# Mutating a minibinder against a Cohnella DUF4183 protein

The target is a DUF4183 domain-containing protein from Cohnella.

Target sequence: MPVPVPLPEPTSFVAVTVEGGFGFPNISGTSYVTFYPGMTLRQALFATGRVQFGPNGFIVSVAGIPVGGPIGLTVRYNGRVIPQTLLDLPITPGSTITLSLFYF

Starting binder sequence: SKHRRRIVREMLKELFDDEKLIDKYAELVAKYVGPKHNKILIKLAEKDINFAKAYKFFLESVGDGGYYAEVYKRLKEILAAN

The two are predicted to dock like this:
């Protein structure tokens, strides 16, 4: 008698969108990252391959664009702006994360 | 400056619950964006703890990037003393 195979768990994703706007028109796009329980914002961003972090844990580049000085970044989690000090909080499946680059 | 103030206001909604505080400090933080203001903003932060909190939160939101490293360090020192 073969052992019954359990049904697979549903696959969930996190959508990570980079918005370049008028100042950065060629970087916009959405990456879908496979969700796993306990996944943090930082882990989802890292998994895209488009986000680099500095030694203090702050984002230092997005899509090859250095962040800082005249270039700012907003991180939105499910439509709400969050500070980068919250990147290590776990997220929910089906979440959306948006990185918006802008000039000051 | 209305664009800059709106960006900061959106960030400060995650720090403060009071709309009067959000409006006040969104205007003040937006006024002092840029390295030419570093001396003045530190003096303000020494006298107004909520401004220190708001500006530090702003830097944490937009990313330090090294550009504001000394300001961020000083703001942390001011807040730790209170």
């Amino acid at each position: 008698m073969p052992v019954p195979v359990p049904l697979p768990e549903p696959t969930s994703f996190v959508a990570v969108t980079v918005e370049g706007g008028f100042g950065f028109p060629n970087i916009s796009g959405t990456s879908y990252v496979t969700f796993y329980p306990g996944m943090t914002l930082r882990q989802a961003l890292f998994a895209t391959g488009r986000v680099q972090f500095g030694p203090n844990g702050f984002i230092v580049s997005v899509a090859g664009i250095p962040v800082g000085g005249p270039i700012g970044l907003t991180v939105r989690y499910n439509g709400r702006v969050i500070p980068q000090t919250l990147l290590d909080l776990p997220i929910t499946p089906g979440s959306t994360i948006t990185l918006s680059l802008f000039y000051f | 400056s209305k664009h800059r103030r709106r960006i900061v206001r959106e960030m400060l909604k995650e720090l403060f619950d009071d709309e009067k505080l959000i409006d006040k400090y969104a205007e003040l933080v937006a006024k002092y964006v840029g390295p030419k203001h570093n001396k003045i903003l530190i003096k303000l932060a020494e006298k107004d703890i909520n401004f220190a909190k708001a500006y530090k939160f702003f830097l944490e939101s937009v990313g330090d990037g090294g550009y504001y490293a000394e300001v961020y360090k000083r703001l942390k020192e001011i807040l730790a003393a209170n």

All structures and binding outcomes here come from computed models of the complex, not from measurements.

## V62T

Binder V62, in helix 4, rests against target F104. With threonine there, the mutant is about as good a predicted binder as the starting design, which remains the reference, the best design so far. T62 still meets F104, probably because threonine keeps valine's branched shape.

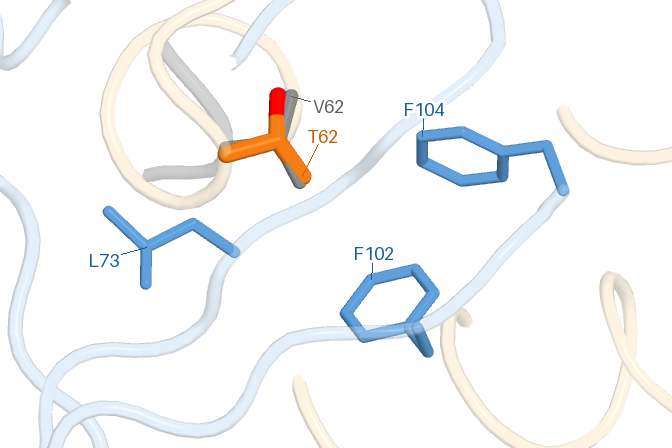
V62T is shown with the old side chain in gray, the new one in orange, and target L73, F102 and F104 in blue. Each close-up shows one of several predicted models, with close polar atoms joined by dashes; only those that persist from model to model count as bonds in the text.

## A80K

Binder A80, in helix 5, has no lasting contact with the target. Lysine makes neither a better nor a poorer predicted binder and is not kept. K80 also stays clear of the target, which likely explains the tolerance.

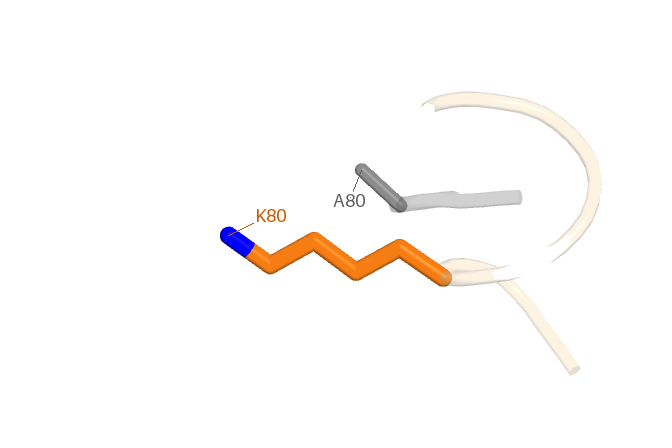
A80K is shown with no target residue near enough to draw.

## I40K

Binder I40 lies in helix 3, away from the interface. The lysine mutant is a comparable predicted binder, so the reference stands. The added charge finds no regular partner on the target.

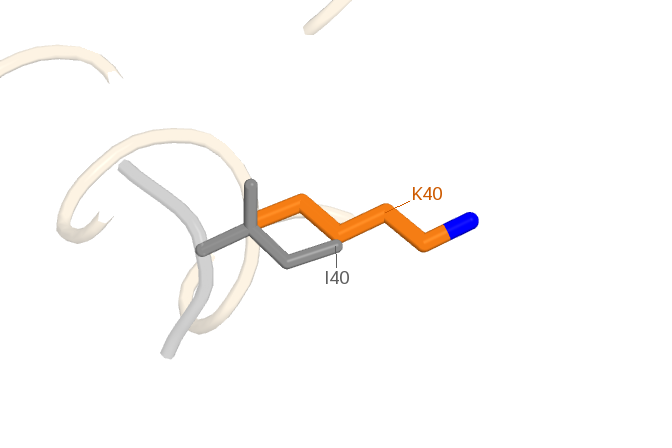
I40K appears without target residues, none being close enough.

## G65W

Binder G65, in the loop after helix 4, only grazes target G68. Tryptophan yields a similar predicted binder and is set aside. W65 lies against target F58, binder E14 settles against target R80, and binder D64 hydrogen-bonds to the backbone of target G69. These extra contacts bring no evident benefit.

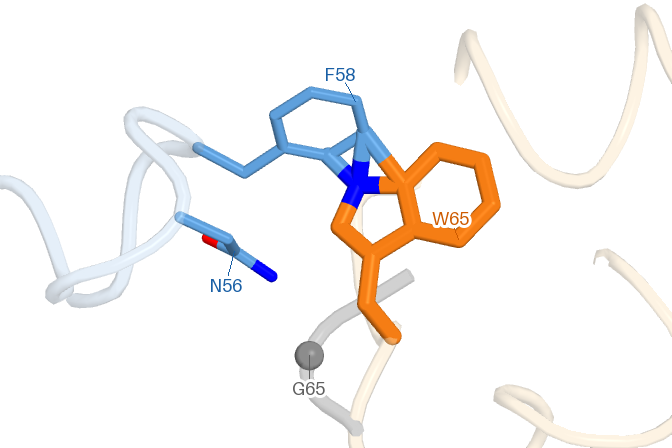
G65W is shown near target N56 and F58, with the old binder overlaid on the new pose.

## G65M/G66N

Two binder loop glycines change together: G65, which brushes target G68, and G66, which has no consistent partner. This mutant is a better predicted binder and becomes the reference. M65 contacts target N56 and F58, N66 makes no stable contact, and binder D64 again bonds to the backbone of target G69. Flexible methionine may fit the aromatic surface well, and replacing glycines may steady the loop, but neither mutation can be credited alone.

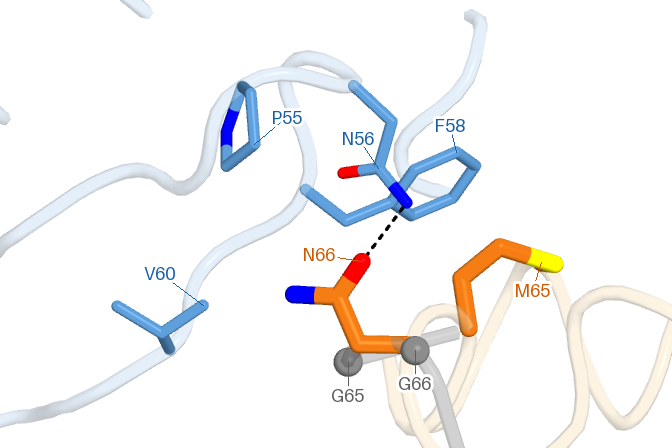
G65M/G66N is shown with target P55, N56, F58 and V60, the old binder superimposed on the new pose.

## F58M

The binder's own F58, in helix 4, touches target F104. As a predicted binder, the methionine mutant is level with the reference, and F58 stays. M58 reaches the same ring, suggesting that another large nonpolar side chain can serve.

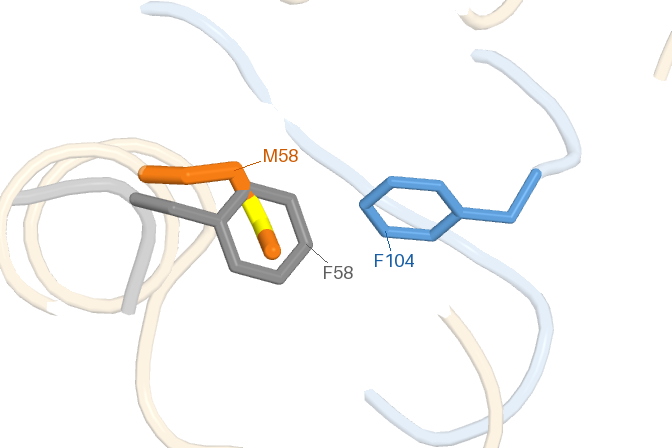
Binder mutation F58M is shown beside target F104.

## R4E/M65R

Binder R4, in helix 1, leans on target F104, while binder M65 meets target N56 and F58. Changing them to glutamate and arginine gives a far poorer predicted binder, which is dropped. The mutant cannot be placed reliably on the target, so its contacts are unknown. The charge reversal, the new charge beside target F58, or both could be responsible.

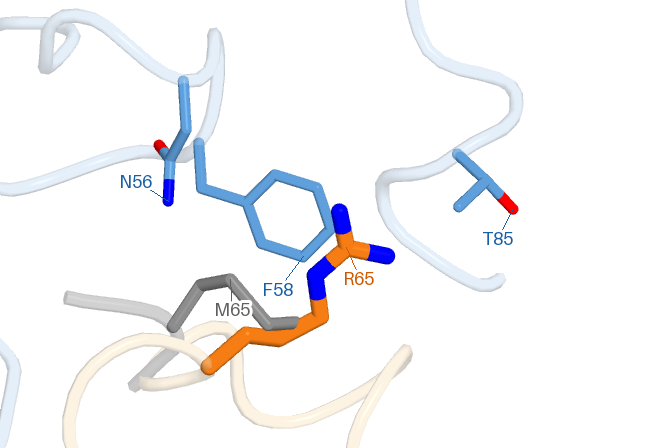
M65R is shown with target N56, F58 and T85.

## R4L/E14D

In helix 1, binder R4 contacts target F104, and binder E14 contacts target R80 and V81. The double mutant is a poorer predicted binder and is not retained. L4 still touches F104, and D14 forms a salt bridge with R80. Binder M11 and V62 also gain contacts with target V81 and F102, respectively. The contacts neither explain the decline nor assign it to one mutation.

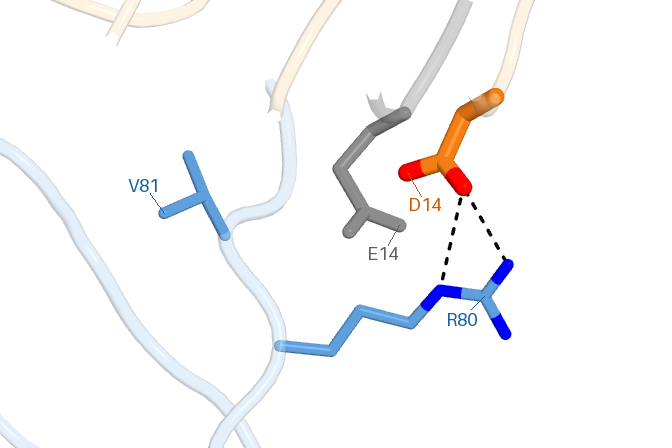
E14D is shown next to target R80 and V81.

## V62T with G65M/G66N

Binder V62 still rests on target F104 in the current reference. Threonine again gives an equivalent predicted binder, and valine stays. T62 touches target F102 and F104 and makes a backbone hydrogen bond with target L73. Elsewhere, binder M65 gains target Q84 and binder Y72 gains target F58, while contacts from binder E14 to target V81 and binder D64 to target G68 lapse. The gains and losses may cancel.

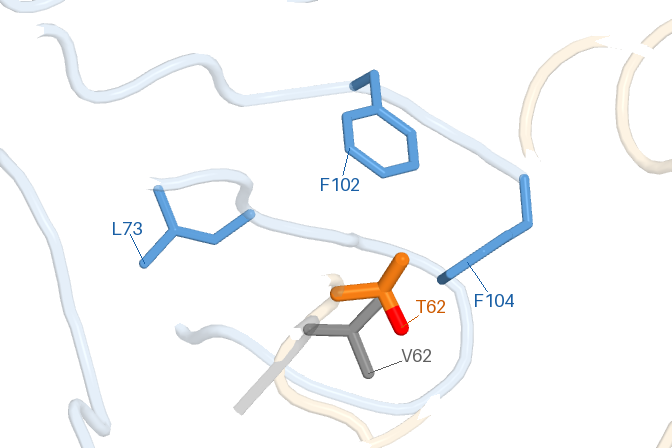
V62T is shown among target L73, F102 and F104.

## Y72K

Binder Y72, in helix 5, lightly touches target F58 and T85. Lysine here makes a poorer predicted binder and is rejected. No dependable model of the complex emerges, so a need for the ring can only be conjectured.

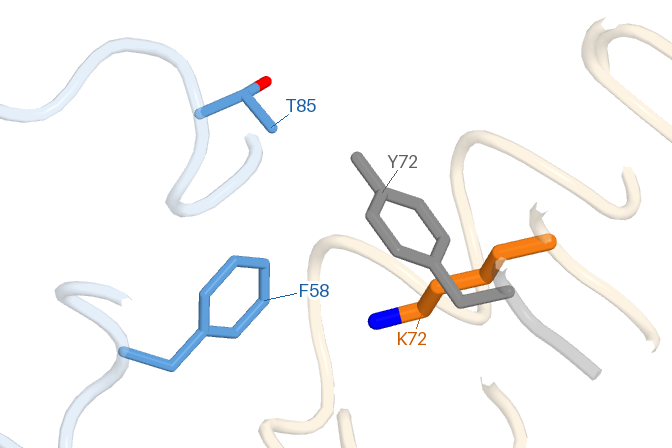
Y72K is shown near target F58 and T85.

## Y72T

Threonine next replaces the same tyrosine bordering target F58 and T85. The result is a poorer predicted binder, leaving the reference unchanged. T72 has no persistent target contact. Binder M65 loses target F58 as binder Y68 takes it up, binder D64 leaves target G68, and binder E14 and F57 gain contacts with target V81. The tyrosine may help position the neighboring loop.

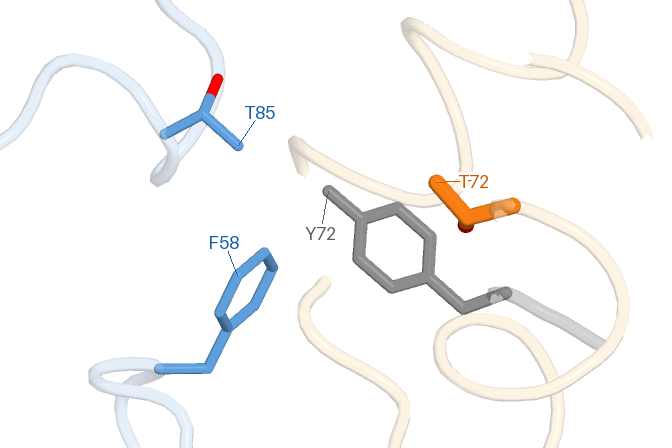
Y72T is shown alongside target F58 and T85.

## Y72V

Valine puts a small nonpolar group where binder Y72 skims target F58 and T85. This mutant is a much poorer predicted binder, and Y72 is retained. Its placement on the target is uncertain. Since charged, polar and nonpolar replacements all fall short, the large aromatic ring probably matters more than its light contacts suggest.

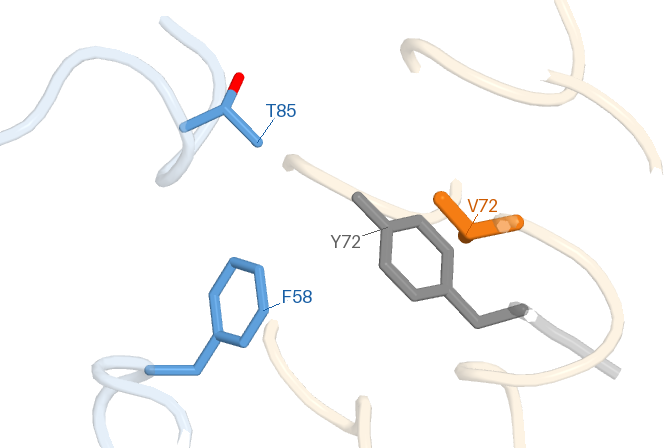
Y72V is shown with target F58 and T85.

## F58M/V62I

Binder F58 and V62 both press on target F104 from helix 4. Changing them together produces a poorer predicted binder, and neither mutation is kept. I62 holds F104 and adds a backbone hydrogen bond to target Q84, but M58 no longer engages the target. F58M alone is neutral in this reference, so the larger isoleucine is implicated, by itself or in combination, perhaps through crowding around F104.

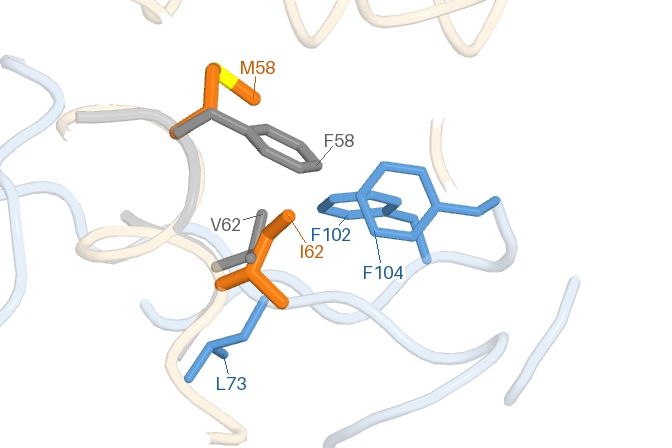
F58M/V62I is shown with target L73, F102 and F104.

## D64L

Binder loop residue D64 lies against target G68 and hydrogen-bonds to the backbone of target G69. With leucine, the design is a far better predicted binder and becomes the reference. L64 keeps the G68 contact without the hydrogen bond. In helix 1, binder I7 and V8 now reach target F104, and binder M11 reaches target V81. Burying a carboxylate is costly, so leucine plausibly lets the binder settle more closely onto this largely nonpolar surface.

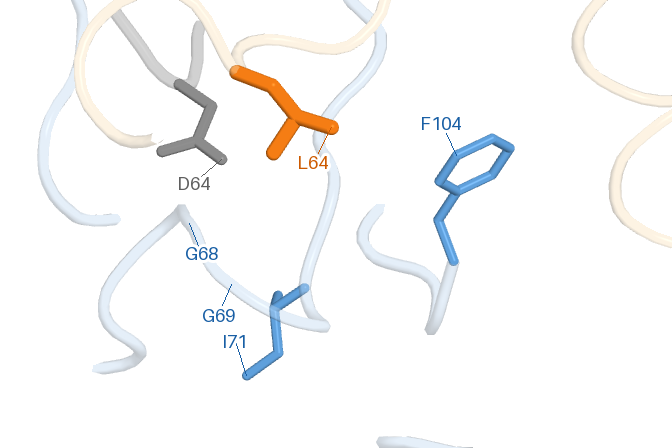
D64L is shown amid target G68, G69, I71 and F104.

## R4L

Binder R4 now both lies along target F104 and hydrogen-bonds to its backbone. A poorer predicted binder results from leucine, so arginine stays. L4 keeps only the nonpolar contact. Binder I7 and V8 lose F104 while V62 and L64 gain it, and binder H3 loses its bond to the backbone of target Y103. Arginine may anchor the start of helix 1, consistent with both earlier double mutants that replace it.

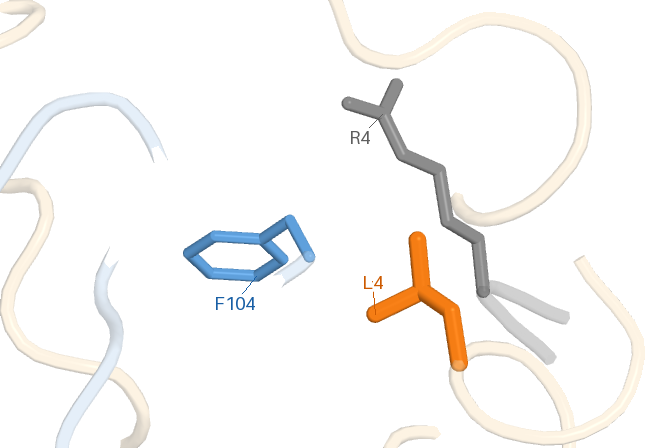
R4L is shown beside target F104.

## G63L

Binder G63, in the loop, sits just within reach of target V67, L73 and Q84. The leucine mutant is a far poorer predicted binder and is discarded. L63 contacts Q84, but binder M65 loses that partner, binder N66 loses a hydrogen bond to target N56, and binder V8 parts from target F104. The loop probably needs glycine's small size or its backbone freedom.

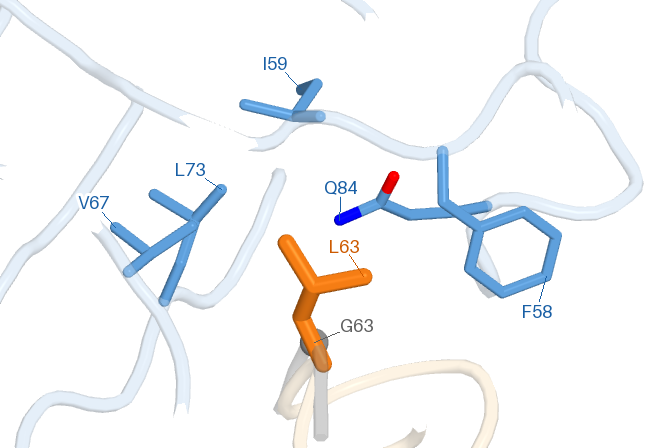
G63L is shown with target F58, I59, V67, L73 and Q84.

## E10Q

Binder E10, in helix 1, forms a salt bridge with target R76. Glutamine, similar in size but uncharged, gives a poorer predicted binder and is not adopted. Q10 still hydrogen-bonds to R76, while the links from binder H3 to target Y103 and binder M11 to target V81 disappear. The charge pairing appears to matter beyond the hydrogen bond alone.

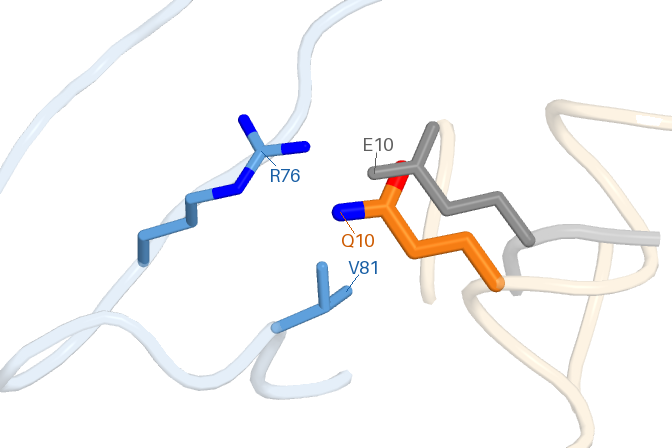
E10Q is shown near target R76 and V81.

## M11V

Binder M11, also in helix 1, lies against target T74 and V81. Valine makes this a better predicted binder, which takes over as the reference. V11 only brushes those residues, and binder E14 gains contact with target R80. The shorter side chain may let the helix sit more comfortably, even though it touches less itself.

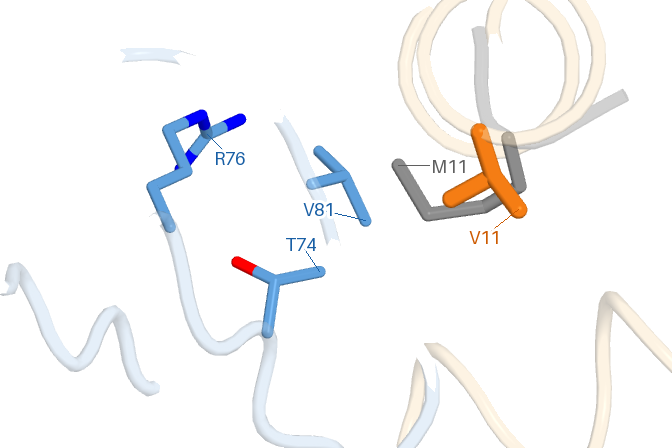
M11V is shown with target T74, R76 and V81.

## S61W

Binder S61, in helix 4, makes glancing contact with target L73, T74, V75, V81, I82 and P83. With tryptophan, the mutant is a much poorer predicted binder, so serine remains. W61 presses against V81, I82 and P83, but binder F57 and E60 lose P83, and binder E14 loses target R80. The bulky ring likely wedges apart a closely fitted region.

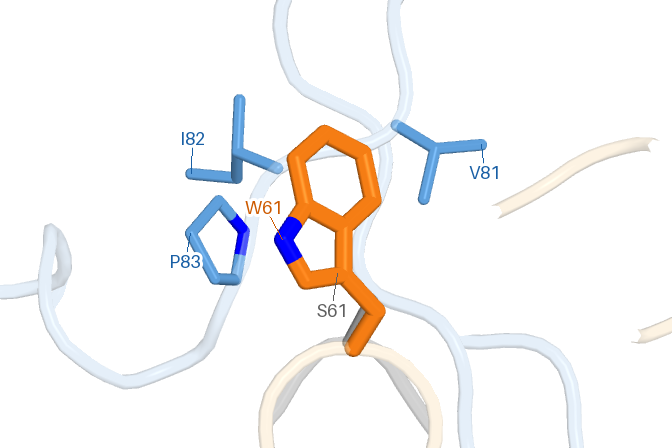
S61W is shown against target V81, I82 and P83.

## The design with M11V/D64L/G65M/G66N

The best design overall carries these four mutations and is a far better predicted binder than the start, with a confidently modelled interface.

Final binder sequence: SKHRRRIVREVLKELFDDEKLIDKYAELVAKYVGPKHNKILIKLAEKDINFAKAYKFFLESVGLMNYYAEVYKRLKEILAAN

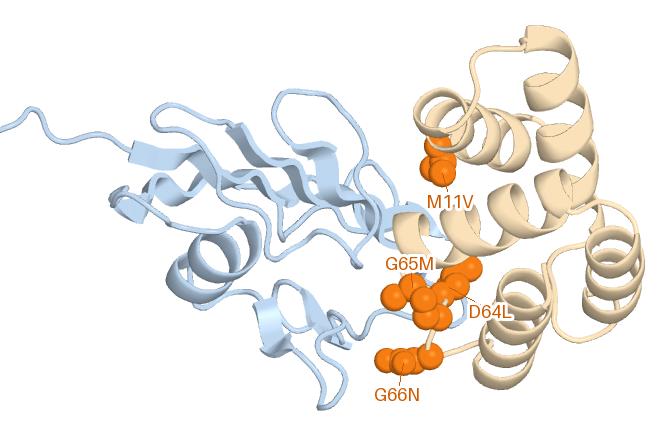
The whole final complex is shown with the target in pale blue, the binder in pale orange, and side chains that differ from the start as orange spheres.

## What this target wants from a binder

The predictions favor a largely nonpolar cradle for target F102 and F104, built from binder I7, V8, V33, F58 and V62, with arginine beside it at position 4. Along helix 1, they favor a negative charge at position 10, facing target R76, and valine over methionine at 11. Binder E14 pairs with target R80, and binder H3 bonds to the backbone of target Y103. In helix 4, F57 and E60 cover target P83, while E60 and V62 make backbone hydrogen bonds with target Q84 and L73, respectively.

In the binder loop, the models prefer leucine to aspartate at 64, against target G68. They also favor the M65/N66 pair, which in the final complex meets target F58, Q84 and N56, and an aromatic Y72 beside target F58.

The predictions argue against bulk at binder positions 61 and 63, removing the charge at 4 or 10, losing the ring at 72, and combining F58M with V62I. Lysine at the remote positions 40 and 80 offers no predicted gain.